The starting design was a 74-residue minibinder that lay with its first strand along a strand of its target, a DUF4279 domain-containing protein from Rhizobiaceae. All structures and binding effects described here were inferred by computation, and none was observed in an experiment.

Target sequence: MTPDTSTDPTETSRGEKAAVEYSFTMRLQGLSPAEIERFVAEADGWRIKPGANVVYLFPENEPEFDGNAGDYLHGVFSRHETVLNAAAQIGTSREISLAIYFDANRIAAICPKFDNTIIRRLADLNFSLEICVFPSNFEDDEGTEE

Starting design: SAEDDNKLRVAARIRIDPDGTINALIVVKYRGMVYFFSIHYAGGRLTVTSSAAPEGKRTEEQRDQLRRVYRPPR

Modelled complex:
């Protein structure tokens, strides 16, 4: 009898796919080529993809997260404070795009809430916030062939 | 079936700008219908437009709205 092997309880818990997943990107507009080059040097730990009018930034090595959207975004501000502060100093517009993916077979609704601290921080840095809500299997019901 | 018809599925794209402007596109699928809501709030004025279509009979504008709100899983 093995009342508690670290393998059994942990494997059961970790083997279950999370019902809600979060990711985010940052988008900057109005950067000169020189500003892009300088920002690349300051955005360690981010993948930077310059487009025609928008520079897309993707954080790398983000930790696993099991919580609500507000706490997730608080973590984003905490982990990336330096990069976000640097981004606030350049360009003509700035956006954080938060994506929320959920399994619609396991969750009936998502109700993301963001406290005043998040809202105030975004306003102070002059950032737009985009929130994208993506239920599972939504595309399949589109009937693209119809 | 009635059980499938009671499933409500919502996809949304909501943008909040530093000046308080809000733009949102919300697509709701319920009981074989697809509902589209476009929301704009600025300067203390709220504008909401909407449309609906049966599954498989959406207009080109409605298809464009859905493409704008939907982003495939990573």
């Amino acid at each position: 009898m093995t009342p508690d092997t670290s393998t059994d309880p942990t494997e059961t818990s970790r083997g279950e796919k999370a019902a809600v997943e979060y990711s985010f990107t940052m988008r900057l507009q109005g950067l000169s080529p020189a500003e892009i080059e300088r920002f690349v040097a300051e955005a360690d730990g981010w993948r930077i993809k310059p487009g025609a009018n928008v520079v897309y930034l993707f954080p790398e090595n983000e930790p696993e997260f099991d919580g609500n959207a507000g706490d997730y975004l608080h973590g984003v501000f905490s982990r990336h404070e330096t990069v976000l502060n640097a981004a606030a100093q350049i360009g003509t517009s700035r956006e954080i795009s938060l994506a929320i993916y959920f399994d619609a077979n396991r969750i009936a609704a998502i109700c993301p809430k963001f406290d005043n601290t998040i809202i105030r921080r975004l306003a102070d840095l002059n950032f737009s916030l985009e929130i994208c809500v993506f239920p599972s299997n939504f595309e399949d019901d589109e009937g693209t062939e119809e | 079936s009635a059980e499938d018809d009671n499933k409500l599925r919502v996809a949304a794209r909501i943008r909040i700008d530093p000046d308080g402007t809000i733009n949102a596109l919300i697509v709701v699928k319920y009981r074989g219908m697809v509902y589209f809501f476009s929301i704009h709030y600025a300067g203390g004025r709220l504008t909401v437009t909407s449309s609906a279509a049966p599954e498989g009979k959406r207009t080109e504008e409605q298809r464009d709205q859905l493409r704008r709100v939907y982003r495939p899983p990573r």

Binder residues Ala12, Ile14 and Ile16 formed backbone hydrogen bonds with target Val133, Ile131 and Leu129. At one end of this pairing, several binder side chains gathered around target Phe138, beside the acidic Glu139, Asp141 and Glu142. Each round mutated the working design, meaning the best so far, and was judged against it.

Round 1 changed arginine 71 to glutamine, in a loop that grazed target Phe134. Predicted binding was essentially unchanged, and the mutation was not kept. Glutamine grazed the same ring, suggesting that the charge here mattered little.

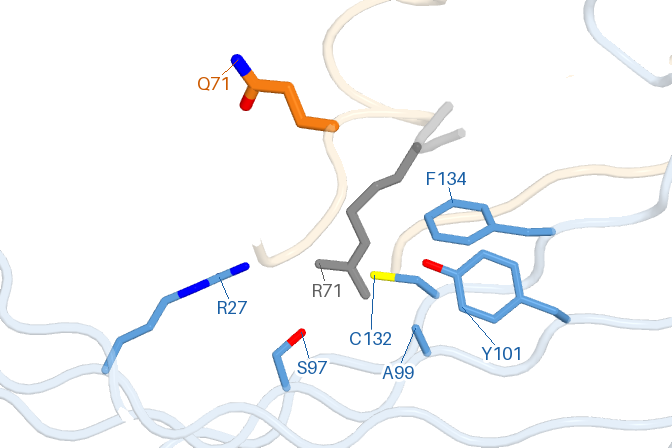
Arginine 71 (gray) to glutamine (orange), with target residues including Tyr101 and Phe134 in blue. The close-ups each come from a single predicted structure, whose polar contacts are dashed; the text goes by what most predictions agree on, which may be fewer bonds.

Round 2 combined arginine 9 to asparagine, arginine 15 to methionine and leucine 66 to serine. Arg9 and Arg15 had formed salt bridges with target Asp141 and Glu95, respectively, while Arg9 and Leu66 rested against Phe138. The variant underperformed in silico. Asn9 hydrogen-bonded to target Asn137 and Met15 lay against Glu95 and Glu130, but these contacts apparently could not replace the salt bridges and the leucine's packing.

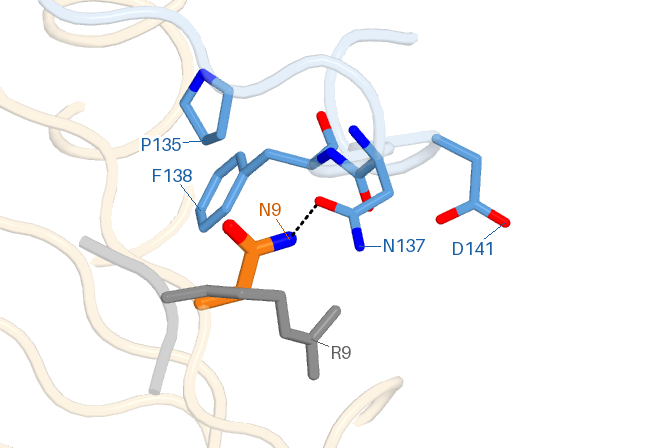
Arginine 9 to asparagine, with target Asn137, Phe138 and Asp141.

Round 3 mutated lysine 29 to tyrosine. This second-strand lysine had touched target Phe138 and Asp141 and hydrogen-bonded to the Phe138 backbone. Predicted binding was weaker. Tyrosine retained only the packing with Phe138, so a flexible, positive hydrogen-bond donor probably suited this acidic neighbourhood better than a ring.

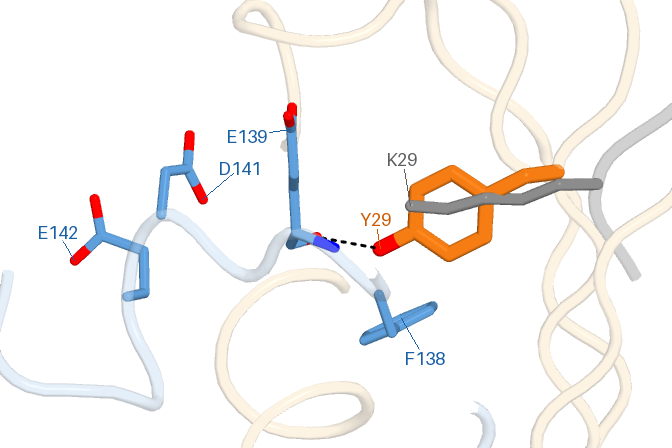
Lysine 29 to tyrosine, with target Phe138 and Asp141.

Round 4 brought leucine 8 to alanine, arginine 9 to lysine and isoleucine 14 to tyrosine. Leu8 had no lasting partner, Arg9 met target Phe138 and Asp141, and Ile14 paired with Ile131. The combination gave weaker predicted binding. Ala8 brushed target Ala108 and Tyr14 added packing against Ile131, but Lys9 lacked the salt bridge. The shorter lysine may have reached Asp141 less readily, although its effect was not isolated.

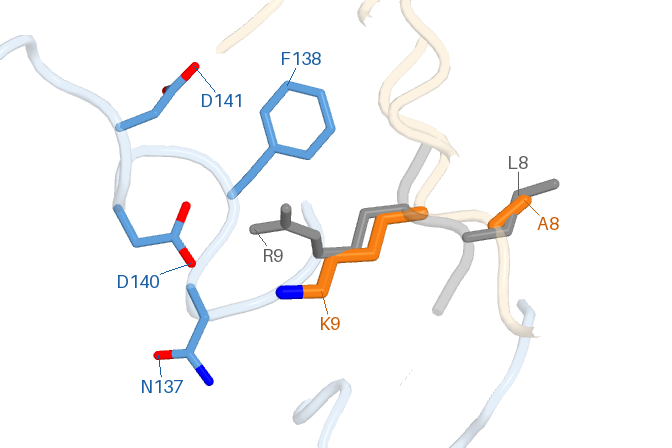
Arginine 9 to lysine and leucine 8 to alanine, with target Phe138 and Asp141.

In round 5 the mutations were isoleucine 16 to asparagine, arginine 58 to tryptophan and proline 72 to tryptophan. Ile16 had paired with target Leu129, Arg58 had formed a salt bridge with Glu142, and Pro72 had skimmed Tyr101. Predicted binding was far weaker. The binder could not be placed reliably, leaving no contacts to interpret, though asparagine's poor fit to strands was one possible cause.

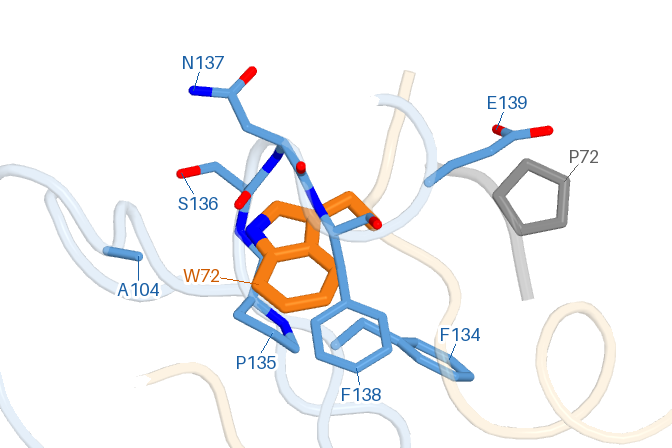
Proline 72 to tryptophan, overlaid on the working design's pose, with target Phe134 and Glu139.

Round 6 altered the first strand through isoleucine 14 to valine, isoleucine 16 to glutamate and aspartate 17 to glutamate. The original residues had hydrogen-bonded to target Ile131, Leu129 and Ser128. This variant underperformed badly in silico, and its position was uncertain. A charge opposite the nonpolar Leu129 might have been costly, but the mutations could not be separated.

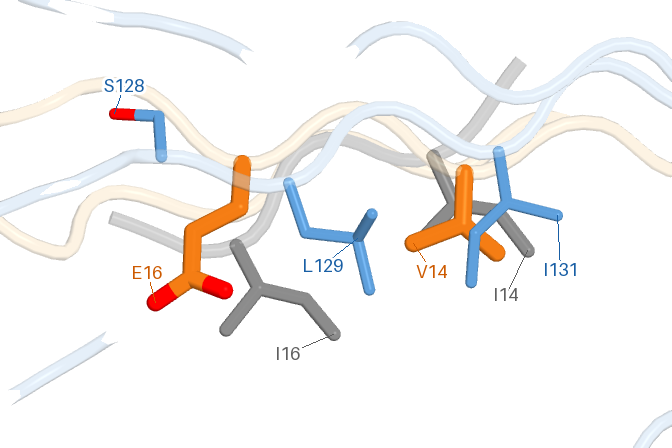
Isoleucine 14 to valine and isoleucine 16 to glutamate, overlaid on the working design's pose, with target Leu129 and Ile131.

Round 7 joined arginine 9 to glutamate, isoleucine 14 to aspartate and arginine 71 to threonine, at positions that had met target Asp141, Ile131 and, faintly, Phe134. Predicted binding was much weaker, and no dependable arrangement emerged. Plausibly, Glu9 repelled Asp141 while Asp14 unsettled the strand pairing.

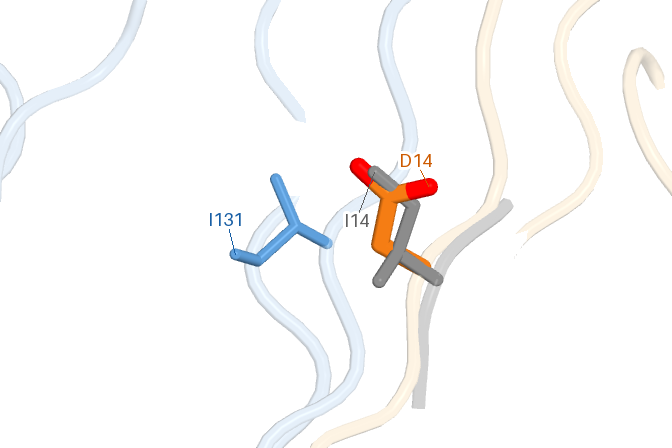
Isoleucine 14 to aspartate, with target Ile131.

Round 8 introduced leucine 8 to tyrosine, alanine 12 to valine and lysine 29 to serine. Leu8 had been unengaged, whereas Ala12 and Lys29 had bonded to the target backbone at Val133 and Phe138. In silico, the variant underperformed by a wide margin. The modelled complex was too uncertain to show why, though valine could have crowded the strand and serine lacked lysine's reach.

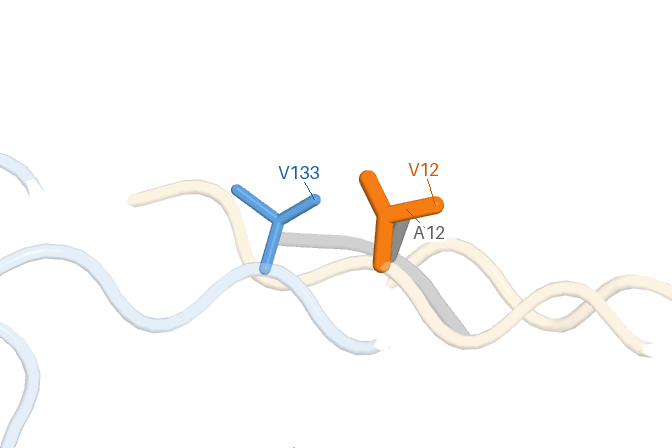
Alanine 12 to valine, with target Val133.

Round 9 comprised arginine 9 to asparagine, proline 18 to glutamine and arginine 58 to asparagine. The arginines had paired with target Asp141 and Glu142, and Pro18 had nestled against Asn126, Phe127 and Ser128. Far weaker predicted binding followed. Asn9 bonded to the backbone of target Asn137, but both salt bridges vanished and Gln18 touched only Phe127. Losses at both ends of the interface probably added up.

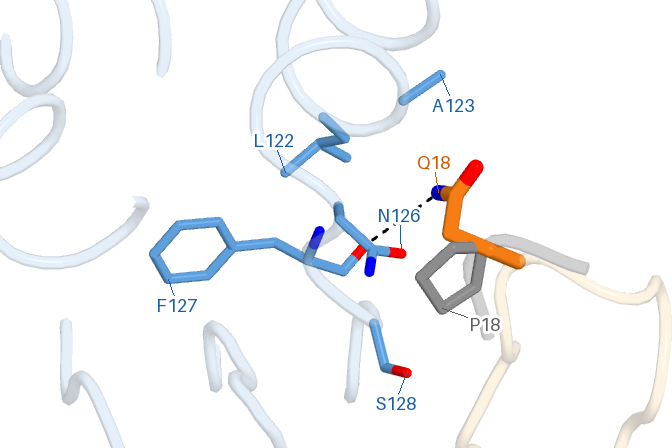
Proline 18 to glutamine, with target Asn126, Phe127 and Ser128.

Round 10 changed only alanine 11 to histidine, where the alanine had sat against target Pro135 and Phe138. Predicted binding was weaker. His11 bonded to the backbone of target Val133 and touched Phe134 and Phe138, but it left Pro135, and binder Lys7 and Tyr70 lost hydrogen bonds. The site seemed to prefer a small side chain, despite the new contacts.

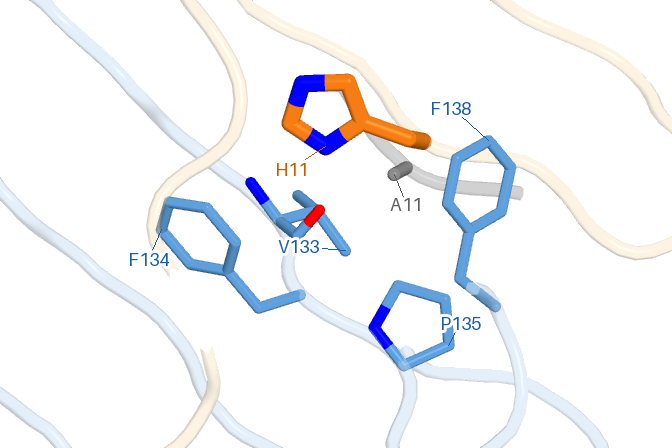
Alanine 11 to histidine, with target Val133, Phe134, Pro135 and Phe138.

Round 11 was another single mutation, isoleucine 14 to histidine, at the residue paired with target Ile131. It underperformed severely in silico. The backbone bond survived, so the local contacts did not explain the drop. Isoleucine, being nonpolar and well suited to strands, may have stabilised the binder's pairing edge.

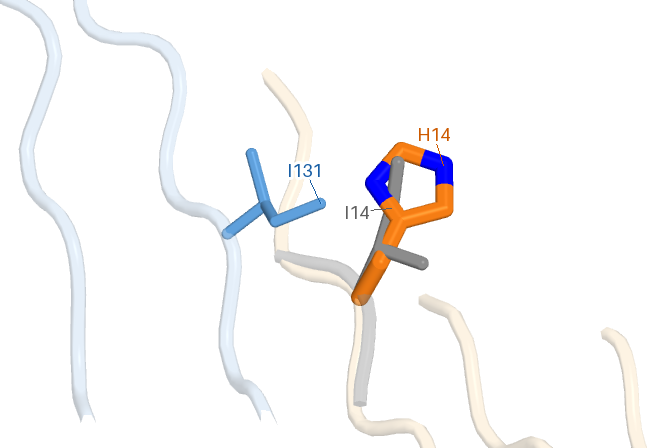
Isoleucine 14 to histidine, with target Ile131.

Round 12 combined proline 18 to isoleucine, arginine 63 to glutamate and arginine 74 to histidine. Pro18 had lain against target Asn126 through Ser128, Arg63 had no regular partner, and Arg74 had brushed Ser23 and Tyr101. Predicted binding was weaker, so the starting sequence remained the working design. Ile18 kept Asn126 and Phe127 but lost Ser128, and neither Glu63 nor His74 engaged the target. A poorer fit or the reduced positive charge could have been responsible.

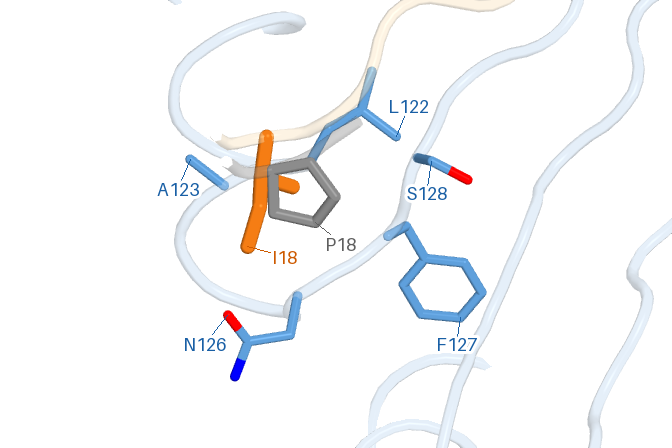
Proline 18 to isoleucine, with target Asn126, Phe127 and Ser128.

Round 13 mutated glutamate 55 to arginine, in a loop that lightly touched target Asp141 and Glu142. The variant outperformed the working design in silico and replaced it. Arg55 made no persistent contact, and the binder even lost Leu66's packing with Phe138 and Tyr70's hydrogen bond to Glu139. The likely benefit was electrostatic, since a negative charge near an acidic patch had become positive.

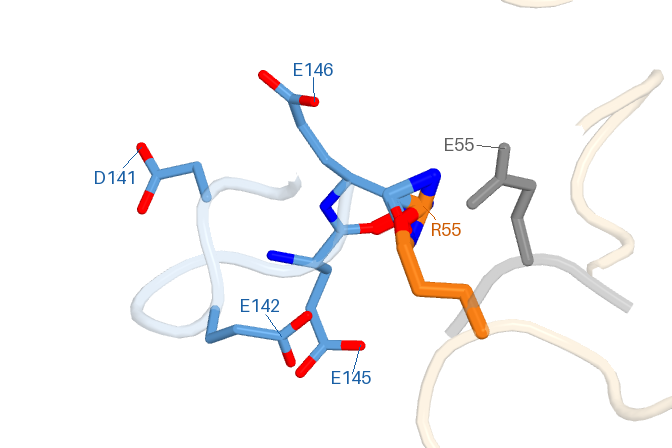
Glutamate 55 to arginine, with target Asp141, Glu142, Glu145 and Glu146.

Round 14, with Arg55 in place, added lysine 29 to arginine, arginine 58 to glutamate and aspartate 64 to arginine. Lys29 had held target Phe138 and Arg58 had paired with Glu142, while Asp64 had no stable contact. Predicted binding was weaker, and the set was dropped. Arg29 preserved the lysine's contacts, but Glu58 and Arg64 found no partner. Charge reversal at position 58 was the most plausible cause.

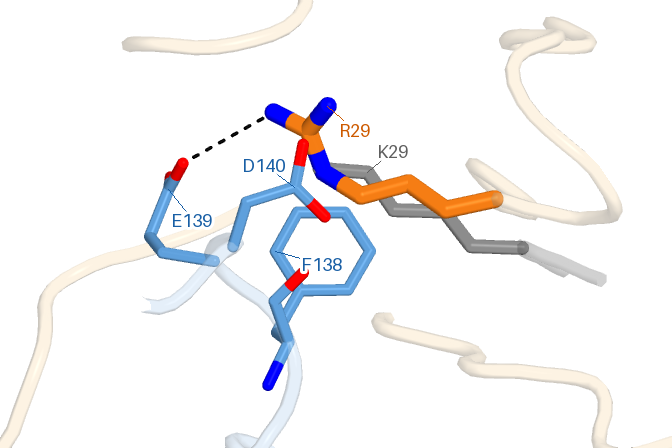
Lysine 29 to arginine, with target Phe138, Glu139 and Asp140.

Round 15 involved aspartate 17 to threonine, valine 27 to isoleucine and arginine 58 to glutamine. Their target partners had been Ser128, Phe138 and Glu142, respectively. The variant underperformed in silico and was set aside. Ile27 still met Phe138, but the hydrogen bond at position 17 and the salt bridge at 58 were gone, and either loss might have mattered.

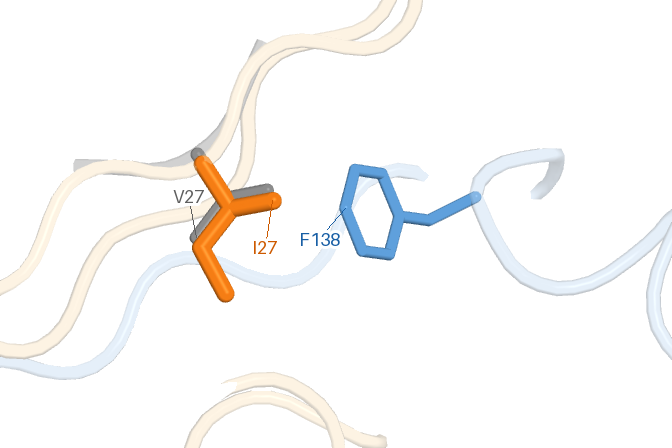
Valine 27 to isoleucine, with target Phe138.

Round 16 brought aspartate 17 to glutamate, tyrosine 70 to leucine and proline 72 to arginine. In the working design, Asp17 bonded to target Ser128, Tyr70 lay against Phe138 and Glu139, and Pro72 against Phe134. Predicted binding was stronger, and all three mutations were kept. Glu17 and Leu70 maintained their predecessors' contacts, while Arg72 lay along target Tyr101 and Phe134 and formed a salt bridge with Glu139. Arginine's ability to meet both rings and acids offered a likely explanation, although no variant tested it alone.

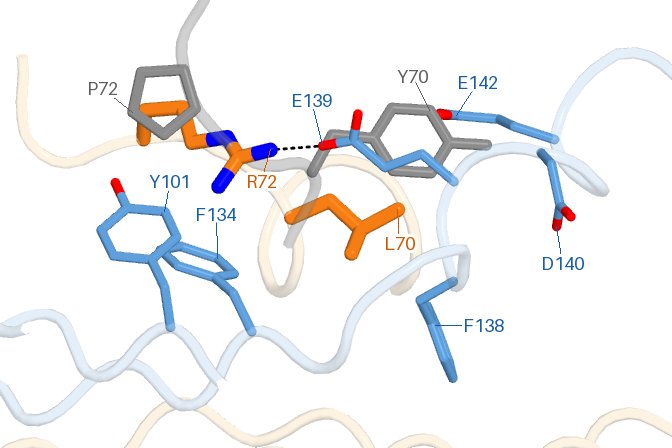
Tyrosine 70 to leucine and proline 72 to arginine, with target Tyr101, Phe134, Phe138 and Glu139.

This variant, carrying Glu17, Arg55, Leu70 and Arg72, was the best overall. Its predicted binding was far stronger than that of the starting design, and its interface was modelled with confidence.

Final design: SAEDDNKLRVAARIRIEPDGTINALIVVKYRGMVYFFSIHYAGGRLTVTSSAAPRGKRTEEQRDQLRRVLRRPR

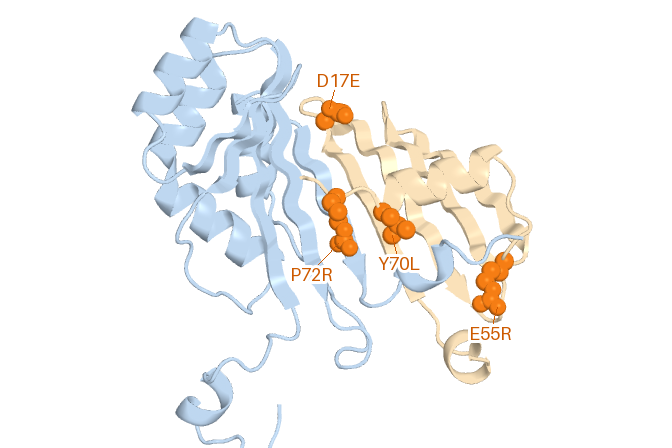
The final complex, with the target pale blue, the binder pale orange and the mutated side chains as orange spheres.

Against this target, the predictions favored a binder strand paired with target Leu129, Ile131 and Val133. That strand did best with a small residue at position 11 and isoleucine at 14 and, judging only from combined mutations, with Ala12, Ile16, a hydrogen-bonding acid at 17 and proline just beyond it. Binder Arg13 and Arg15 supplied salt bridges to target Glu130 and Glu95, while Ala11, Val27 and Leu70 gave target Phe138 a nonpolar surround.

Around the target's acidic stretch, the predictions favored long, positive binder side chains: Arg9 and Lys29 for Asp141, Arg72 for Glu139, and Arg55 nearby. Arg58 also seemed worth keeping, since every variant lacking it underperformed in silico, although it was never mutated alone and its salt bridge was absent from the final model. The changes to avoid were polar replacements for the strand's isoleucines, rings at positions 11 and 29, and negative charge facing that acidic stretch.